The starting design is a 116-residue nanobody against a GyrI-like domain-containing protein from Micrococcales. All structures and binding effects here are computed, not measured.

Target sequence: MDEIRLMEVVEQPVAAVRARVPVEDLSRCIEQSLRTVLASVSARGARTAGPPFARYRAVAADAVDVEIGFPVDPVVEDSGEVISSTLPAARVVEAIHRGPYDHLAGAYAEIERWMFDHHLTPSEEMWEVYEAGPESDPDPNTWRTRIVWPTVALMLTERNPS

Starting nanobody: EVQLVESGGGLVQAGGSLRLFCAASGFTISRRTMAWLRQAPGKRREWVALISSGGSTSYADSVKDRFTISRDNAKNTVSLQMNSLKPEDTAIYFCARLVGPYVSLWGQGTQVTVSS

Predicted starting complex, target first:
Amino acid sequence: MDEIRLMEVVEQPVAAVRARVPVEDLSRCIEQSLRTVLASVSARGARTAGPPFARYRAVAADAVDVEIGFPVDPVVEDSGEVISSTLPAARVVEAIHRGPYDHLAGAYAEIERWMFDHHLTPSEEMWEVYEAGPESDPDPNTWRTRIVWPTVALMLTERNPS
Amino acid sequence: EVQLVESGGGLVQAGGSLRLFCAASGFTISRRTMAWLRQAPGKRREWVALISSGGSTSYADSVKDRFTISRDNAKNTVSLQMNSLKPEDTAIYFCARLVGPYVSLWGQGTQVTVSS
């Protein structure tokens, strides 16, 4: 995994689909949602402004709430299941995972250890940016997934009010 | 060392109750989504219960209304109260720390055996 770093990201307008799916269906859901978003963006005369993303919003037993789409320029209006949304401006920990997607759990564990060592608290939400994937090359060793993980400042409790 | 350690498993008769505990060390659970999963012999590992950092819970349909997940942030523990146990609840139960759909840390597991 490439070097883990703390940085600032700016707000990014996106066109996206939101879904709640079982974890085993996630790959299929992402693929279908990206096709849906691309068709909508093209039909609206807009362009994608970067690689696709998946944002994990919430997890339930056997299911995950996910937001999947593309950065866009210009901003598009909601149309059918495709919504106008944003990836937030935030202070984030960022890392690049190279390789197959089934190794991502290990990458997240490494980033979590790094964050704890640097006194940073991960947000419950994070997103993945798929800079290179199966659409560009079927060899998983060529795939790059940028992990973008917002930090939450620790609330320090003092004996005296400040 | 970062780890999860389960306890409280054992043998129980059908209709009985059991409470599992999961102790976390090397990190604090207060801002983490935590879960219980289980694996019966010859089956794939399945989700049982999940609790978000804010205390929101969800359950697999097979255990809903019988199992209760809870967290104690002061003790850095997660627990699973299992009531009205059935033989099909027999499994190794794992505590897990989640990131999105991923398990970033597994416990070693504790055996629960429900006799008919």
């Amino acid at each position: 995994m490439d070097e883990i770093r703390l940085m600032e990201v700016v707000e990014q307008p996106v066109a996206a689909v939101r879904a709640r799916v079982p974890v085993e269906d996630l790959s299929r859901c992402i693929e279908q949602s990206l096709r849906t978003v691309l068709a909508s963006v093209s039909a609206r005369g807009a362009r994608t402004a970067g690689p696709p993303f998946a944002r994990y919003r919430a997890v339930a037993a056997d299911a995950v709430d996910v937001e999947i789409g593309f950065p866009v320029d210009p901003v598009v209006e909601d149309s059918g299941e495709v919504i106008s949304s944003t990836l937030p401006a935030a202070r984030v920990v960022e890392a690049i995972h190279r390789g197959p997607y089934d190794h991502l759990a290990g990458a997240y564990a490494e980033i979590e250890r790094w964050m704890f060592d640097h006194h940073l608290t991960p947000s419950e939400e994070m997103w993945e940016v798929y800079e290179a994937g199966p659409e560009s090359d079927p060899d998983p060793n060529t795939w790059r997934t940028r992990i973008v993980w917002p930090t939450v400042a620790l609330m320090l409790t003092e004996r005296n009010p400040s | 060392e970062v780890q999860l350690v389960e306890s409280g498993g054992g043998l129980v008769q059908a209709g009985g109750s059991l409470r599992l505990f999961c102790a976390a060390s090397g990190f604090t659970i207060s801002r983490r989504t935590m879960a219980w999963l289980r694996q019966a012999p010859g089956k794939r590992r399945e989700w049982v219960a999940l609790i978000s950092s804010g205390g929101s819970t969800s359950y697999a349909d097979s255990v809903k209304d019988r199992f209760t997940i809870s967290r104690d942030n002061a003790k850095n523990t997660v627990s699973l109260q299992m009531n009205s146990l059935k033989p099909e609840d027999t499994a190794i139960y794992f505590c897990a720390r989640l990131v999105g759909p991923y398990v970033s840390l597994w416990g070693q597991g504790t055996q629960v055996t429900v006799s008919s």

Numbering runs sequentially along each chain, not by an antibody scheme. The nanobody's CDR3 lies across hydrophobic target side chains, including L26, Y56, Y108 and W149, while CDR2 and framework W47 meet the target's V59–D62 stretch. Binder R32, R97 and S104 converge on target E112, and binder S53 and Y102 hydrogen-bond to target E124 and E128, respectively. Each mutant is built on, and compared with, the working design: the best so far.

## S52R

Binder S52, in CDR2, only grazes target E124. What happens to binding with S52R?

Predicted binding increases, and S52R joins the working design. The arginine lightly touches target A58, V59 and E124. Binder R32 gains contact with target P122, while binder S58 loses a hydrogen bond and L98 a contact. These mixed changes do not clearly explain the gain.

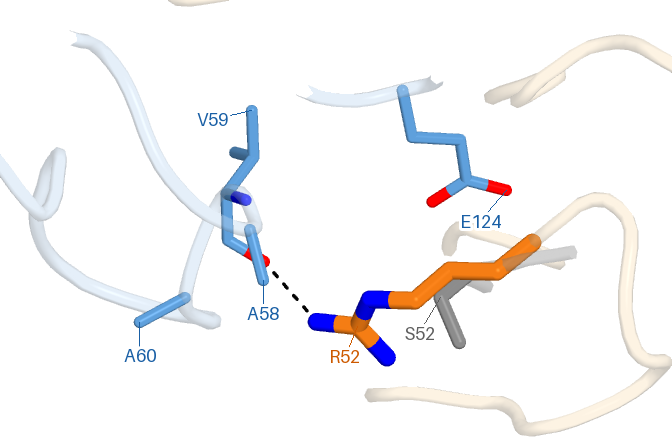
S52R near target A58, V59, A60 and E124, with the old side chain gray, the new one orange and target residues blue. In every panel, a dashed line is a polar contact in that particular model; the text counts only contacts that most of the models share.

## R52N and Y102R

Binder R52 skims the target, while Y102, in CDR3, lies against target L104, A105 and Y108 and hydrogen-bonds to E128. Are R52N and Y102R together bad news?

Yes, predicted binding falls. N52 rests against target E124, and R102 forms a salt bridge with target E128 but leaves A105. A charge pair may not replace an aromatic ring's fit, though either mutation could be responsible.

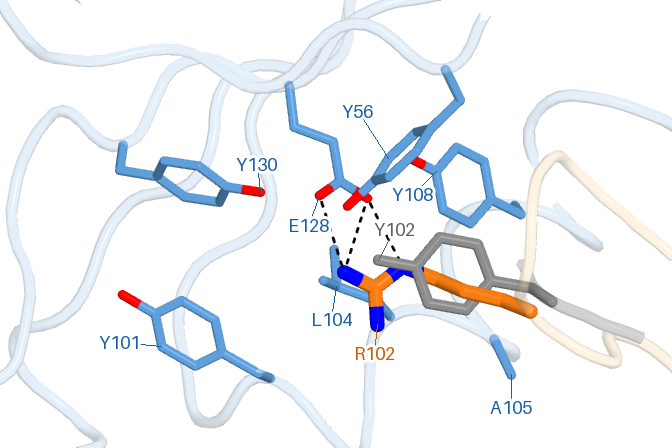
Y102R among target residues including L104, A105, Y108 and E128.

## R97K

Binder R97, in CDR3, leans on target E112 and forms a salt bridge with it. How should R97K rank against the working design?

Far below it, by prediction. Lysine keeps the salt bridge, but the pose shifts and binder S104 loses its hold on target A109 and E112. Arginine's broad, flat guanidinium group probably organizes this cluster in a way that charge alone cannot.

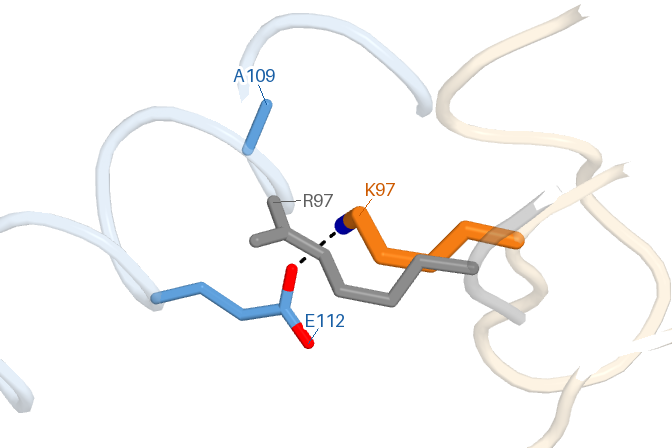
R97K beside target A109 and E112.

## R52K

Binder R52 makes only glancing contact with target A58, V59 and E124. True or false: R52K weakens binding?

True, the model predicts weaker binding. Lysine gains a salt bridge with target E124, but the pose moves, and binder R31, R97 and Y102 each lose some packing. Of the residues tried here, only arginine reaches target A58 and V59, which may matter more than engaging E124.

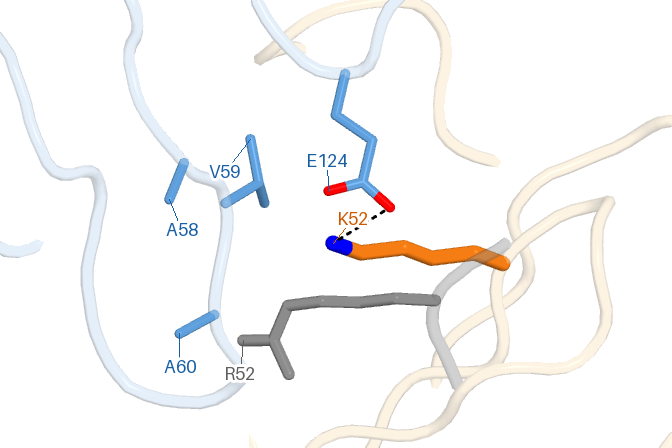
R52K near target A58, V59, A60 and E124.

## S53H and Y102F

Binder S53, in CDR2, hydrogen-bonds to target E124 through backbone and side chain, and Y102 hydrogen-bonds to target E128. What follows from S53H with Y102F?

Predicted binding drops sharply, and no reliable pose emerges. Phenylalanine lacks tyrosine's hydroxyl and histidine is bulkier than serine, so either glutamate anchor might be disrupted.

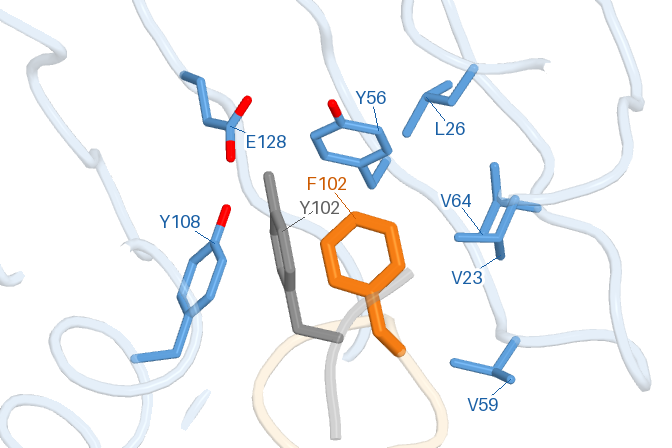
Y102F with target residues including Y56, Y108 and E128.

## R32Y and S104T

Binder R32, in CDR1, forms a salt bridge with target E112 and touches P122. Binder S104, in CDR3, hydrogen-bonds to the same glutamate beside target A109. Do R32Y and S104T spell trouble?

Yes, the mutant is predicted to be far worse, with no trustworthy placement. Removing a positive charge and adding a methyl group could each disturb the E112 cluster, and their effects cannot be separated.

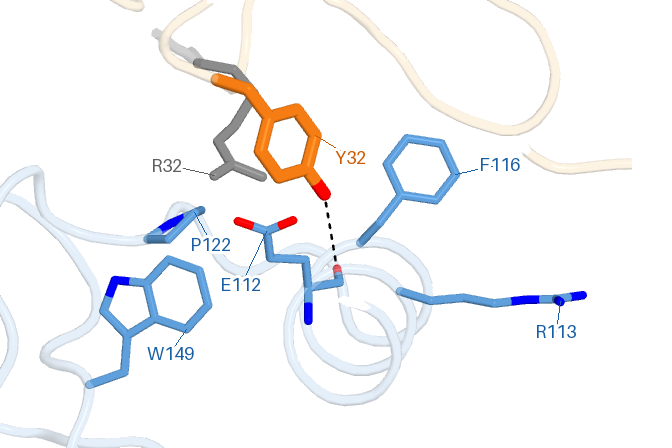
R32Y near target E112, R113, F116, P122 and W149.

## G26V and S58D

Binder G26, in CDR1, brushes target F116, and S58, in CDR2, brushes target A60 and A61. Where does G26V with S58D rank?

Above the working design in predicted binding, so both are carried forward. Binder V26 settles against target F116, while D58 has no lasting target contact. The new hydrophobic contact is a plausible cause, but neither mutation is tested alone.

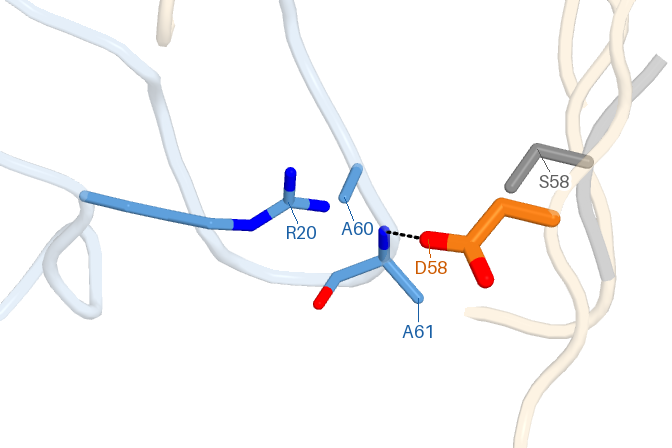
S58D near target R20, A60 and A61.

## S53N and Y102M

Binder S53 holds target E124, and Y102 spans target L104, A105 and Y108 while hydrogen-bonding to E128. True or false: S53N with Y102M makes a weaker binder?

True, much weaker by prediction, and the model cannot settle on a pose. Methionine is hydrophobic but has neither ring nor hydroxyl, which may be the problem, although N53 could also contribute.

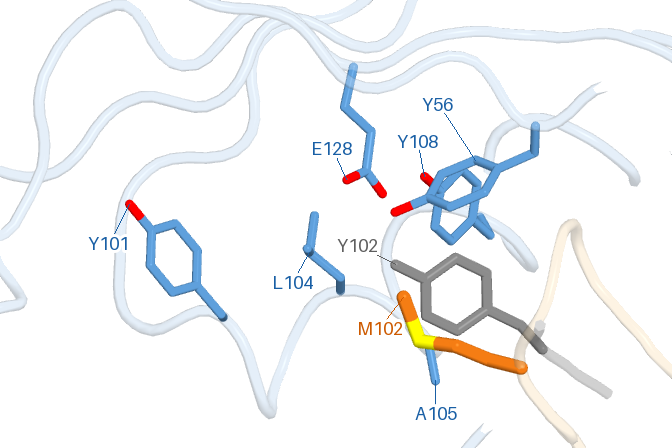
Y102M among target residues including L104, A105, Y108 and E128.

## L50F

Binder L50, in CDR2, sits against target V59 and A60. What does L50F do to binding?

Computed binding decreases, even though phenylalanine keeps those contacts and adds target A61. The contacts do not explain the loss; a rigid ring may fit this stretch less comfortably than leucine.

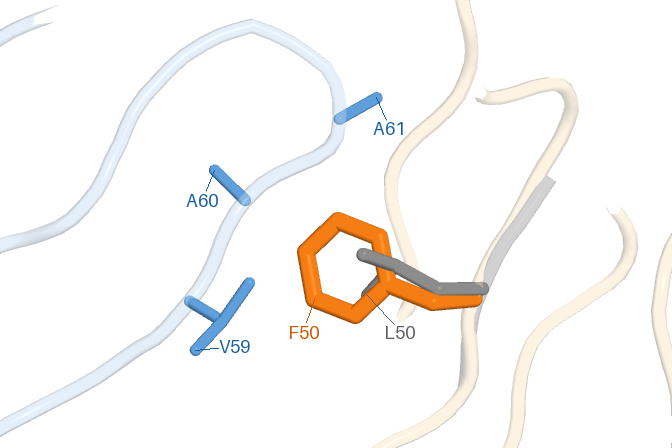
L50F against target V59, A60 and A61.

## L98R

Binder L98, in CDR3, has no persistent target contact in the working design. Is L98R bad news?

No, predicted binding improves greatly, and L98R is kept. Arginine lies along target V59 and hydrogen-bonds to the backbone of A60, A61 and A63. Binder W47 gains contact with target V23, and binder L50 and D58 with target A61. Arginine's reach and hydrogen-bond donors probably suit the exposed carbonyls here, securing the turn against the nanobody.

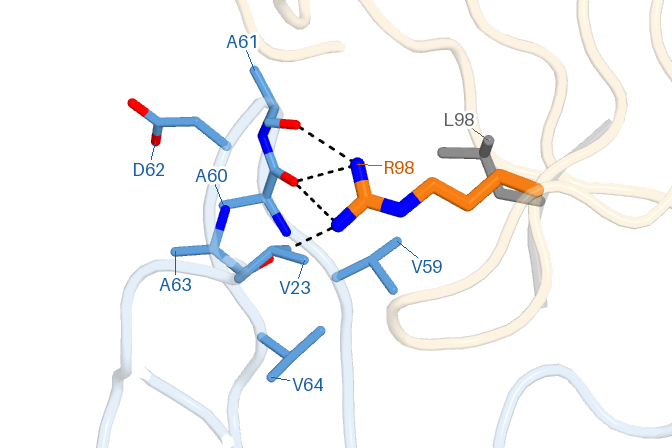
L98R beside target V23 and the stretch from V59 to V64.

## S53K and G54N

Binder S53 hydrogen-bonds to target E124, which neighbouring G54 just grazes. How does S53K with G54N compare with the working design?

About level in predicted binding, so neither is adopted. K53 loses the side-chain hydrogen bond but keeps the backbone one and rests against target E124, while N54 makes no stable contact. Binder R31 and V99 each shed a contact. The serine hydroxyl appears dispensable, which hints that Y102 matters more in the earlier paired mutants.

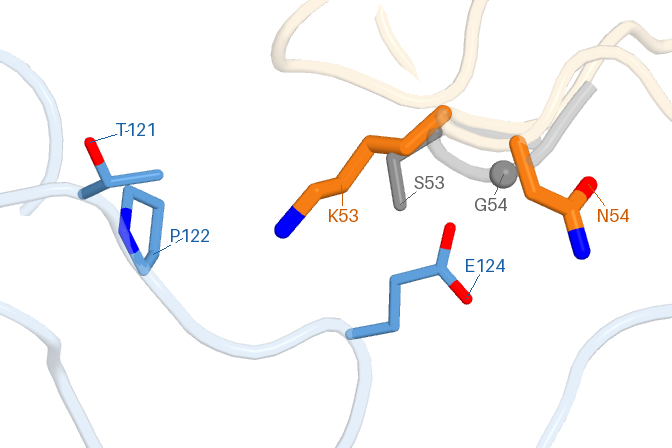
S53K and G54N near target T121, P122 and E124.

## P101I

Binder P101, in CDR3, nestles among target V23, L26, Y56 and V64. True or false: P101I weakens binding?

True, and the predicted loss is large. Isoleucine retains only target Y56 and V64. Farther away, binder V26 and R32 lose packing, and T33 loses a hydrogen bond to target E124. Proline's compact ring and restricted backbone probably shape the loop for this pocket.

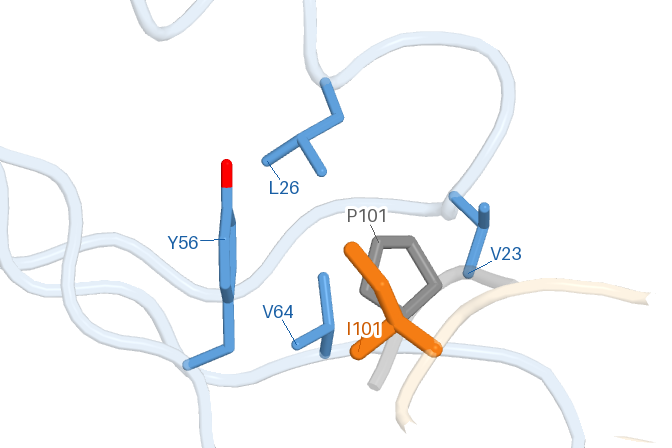
P101I among target V23, L26, Y56 and V64.

## T33N and P101L

Binder T33, in CDR1, hydrogen-bonds to target E124, and P101 occupies its hydrophobic pocket. What happens with T33N and P101L?

Modelled binding falls steeply. N33 scarcely reaches target E124, L101 misses target V23, and binder R98 loses its bond to target A63. This fits a need for proline, though T33N may share the blame.

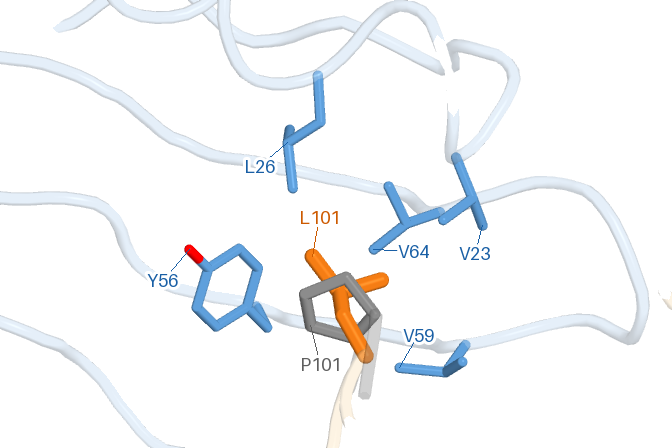
P101L among target V23, L26, Y56, V59 and V64.

## V99A

Binder V99, in CDR3, touches target Y108, M126 and W149. Does V99A hurt?

No, predicted binding is about the same, and valine stays. Alanine still meets target Y108 and W149. It gives up M126, and binder P101 slips from target V23, so those contacts seem individually expendable.

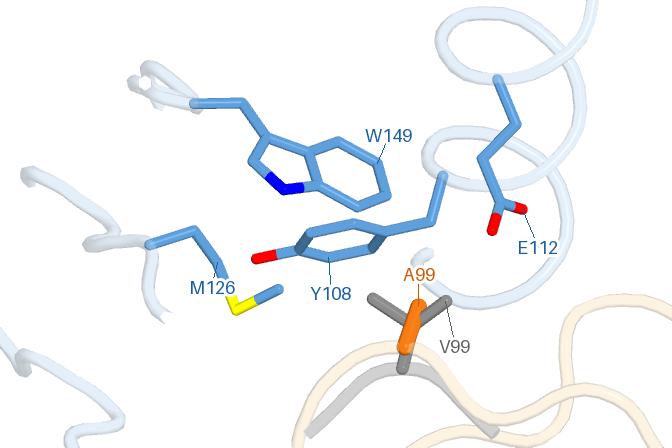
V99A beside target Y108, E112, M126 and W149.

## V99F

Binder V99 again starts against target Y108, M126 and W149. Where does V99F rank?

Far below the working design, the model predicts. Phenylalanine touches the same residues, but binder R97 loses its packing against target E112. Since alanine is tolerated, the likely issue is size: the ring may crowd the site and disturb the neighbouring cluster.

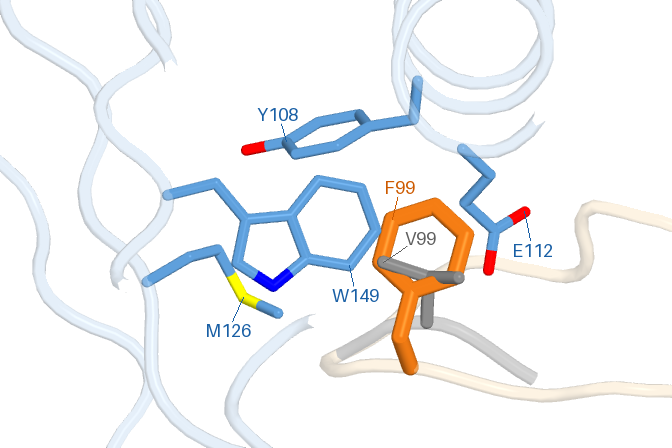
V99F beside target Y108, E112, M126 and W149.

## L50Y and S104R

Binder L50 lies along target V59, A60 and A61, and S104 touches target A109 and hydrogen-bonds to E112. True or false: L50Y with S104R weakens binding?

True, predicted binding is far weaker, and the pose shifts. Y50 keeps only target A60, while R104 leaves E112 and merely skirts target A105 and G106. Binder R52 also loses a hydrogen bond to the backbone of target V59. Both replacements may be too bulky, consistent with L50F, but their shares are unknown.

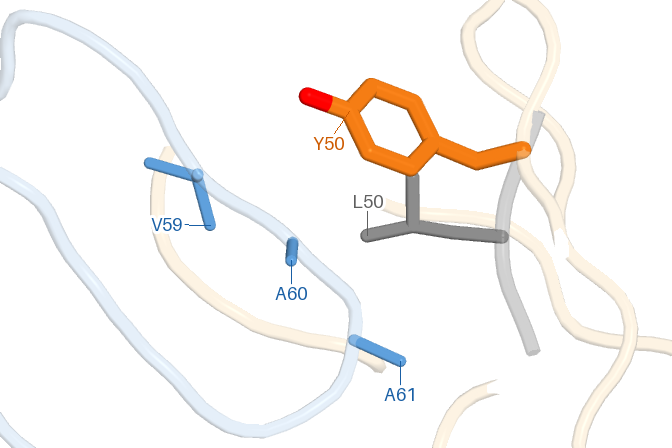
L50Y near target V59, A60 and A61.

## What the target wants

The best design carries G26V, S52R, S58D and L98R. It is predicted to bind far better than the starting nanobody, with a confidently modelled interface.

Final sequence: EVQLVESGGGLVQAGGSLRLFCAASVFTISRRTMAWLRQAPGKRREWVALIRSGGSTDYADSVKDRFTISRDNAKNTVSLQMNSLKPEDTAIYFCARRVGPYVSLWGQGTQVTVSS

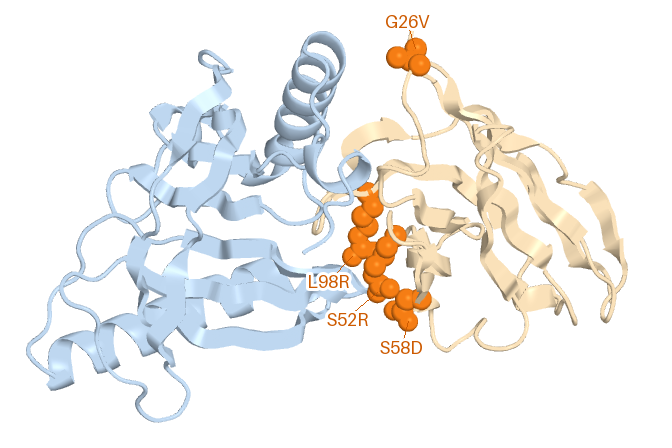
The final complex, with the target pale blue, the binder pale orange and the side chains that differ from the start as orange spheres.

The predictions favor arginine at binder positions 98 and 52, donating hydrogen bonds to the target backbone between V59 and A63, with leucine at 50 alongside. At target E112 they favor arginine at binder 97, supported by R32 and a small S104, although those two are only tested in paired mutants.

The target's hydrophobic surface is best served by proline at binder 101 and a small side chain, valine or alanine, at 99. With less certainty, the predictions also favor Y102 for its ring and its bond to target E128, T33 for its bond to target E124, and V26 against target F116, adopted together with D58. Binder positions 53 and 54 allow some variation.

They disfavor aromatic bulk at binder 50 and 99, replacing P101 with a branched side chain, and substituting lysine for arginine at 52 or 97. On this target, an added salt bridge or contact does not by itself improve predicted binding.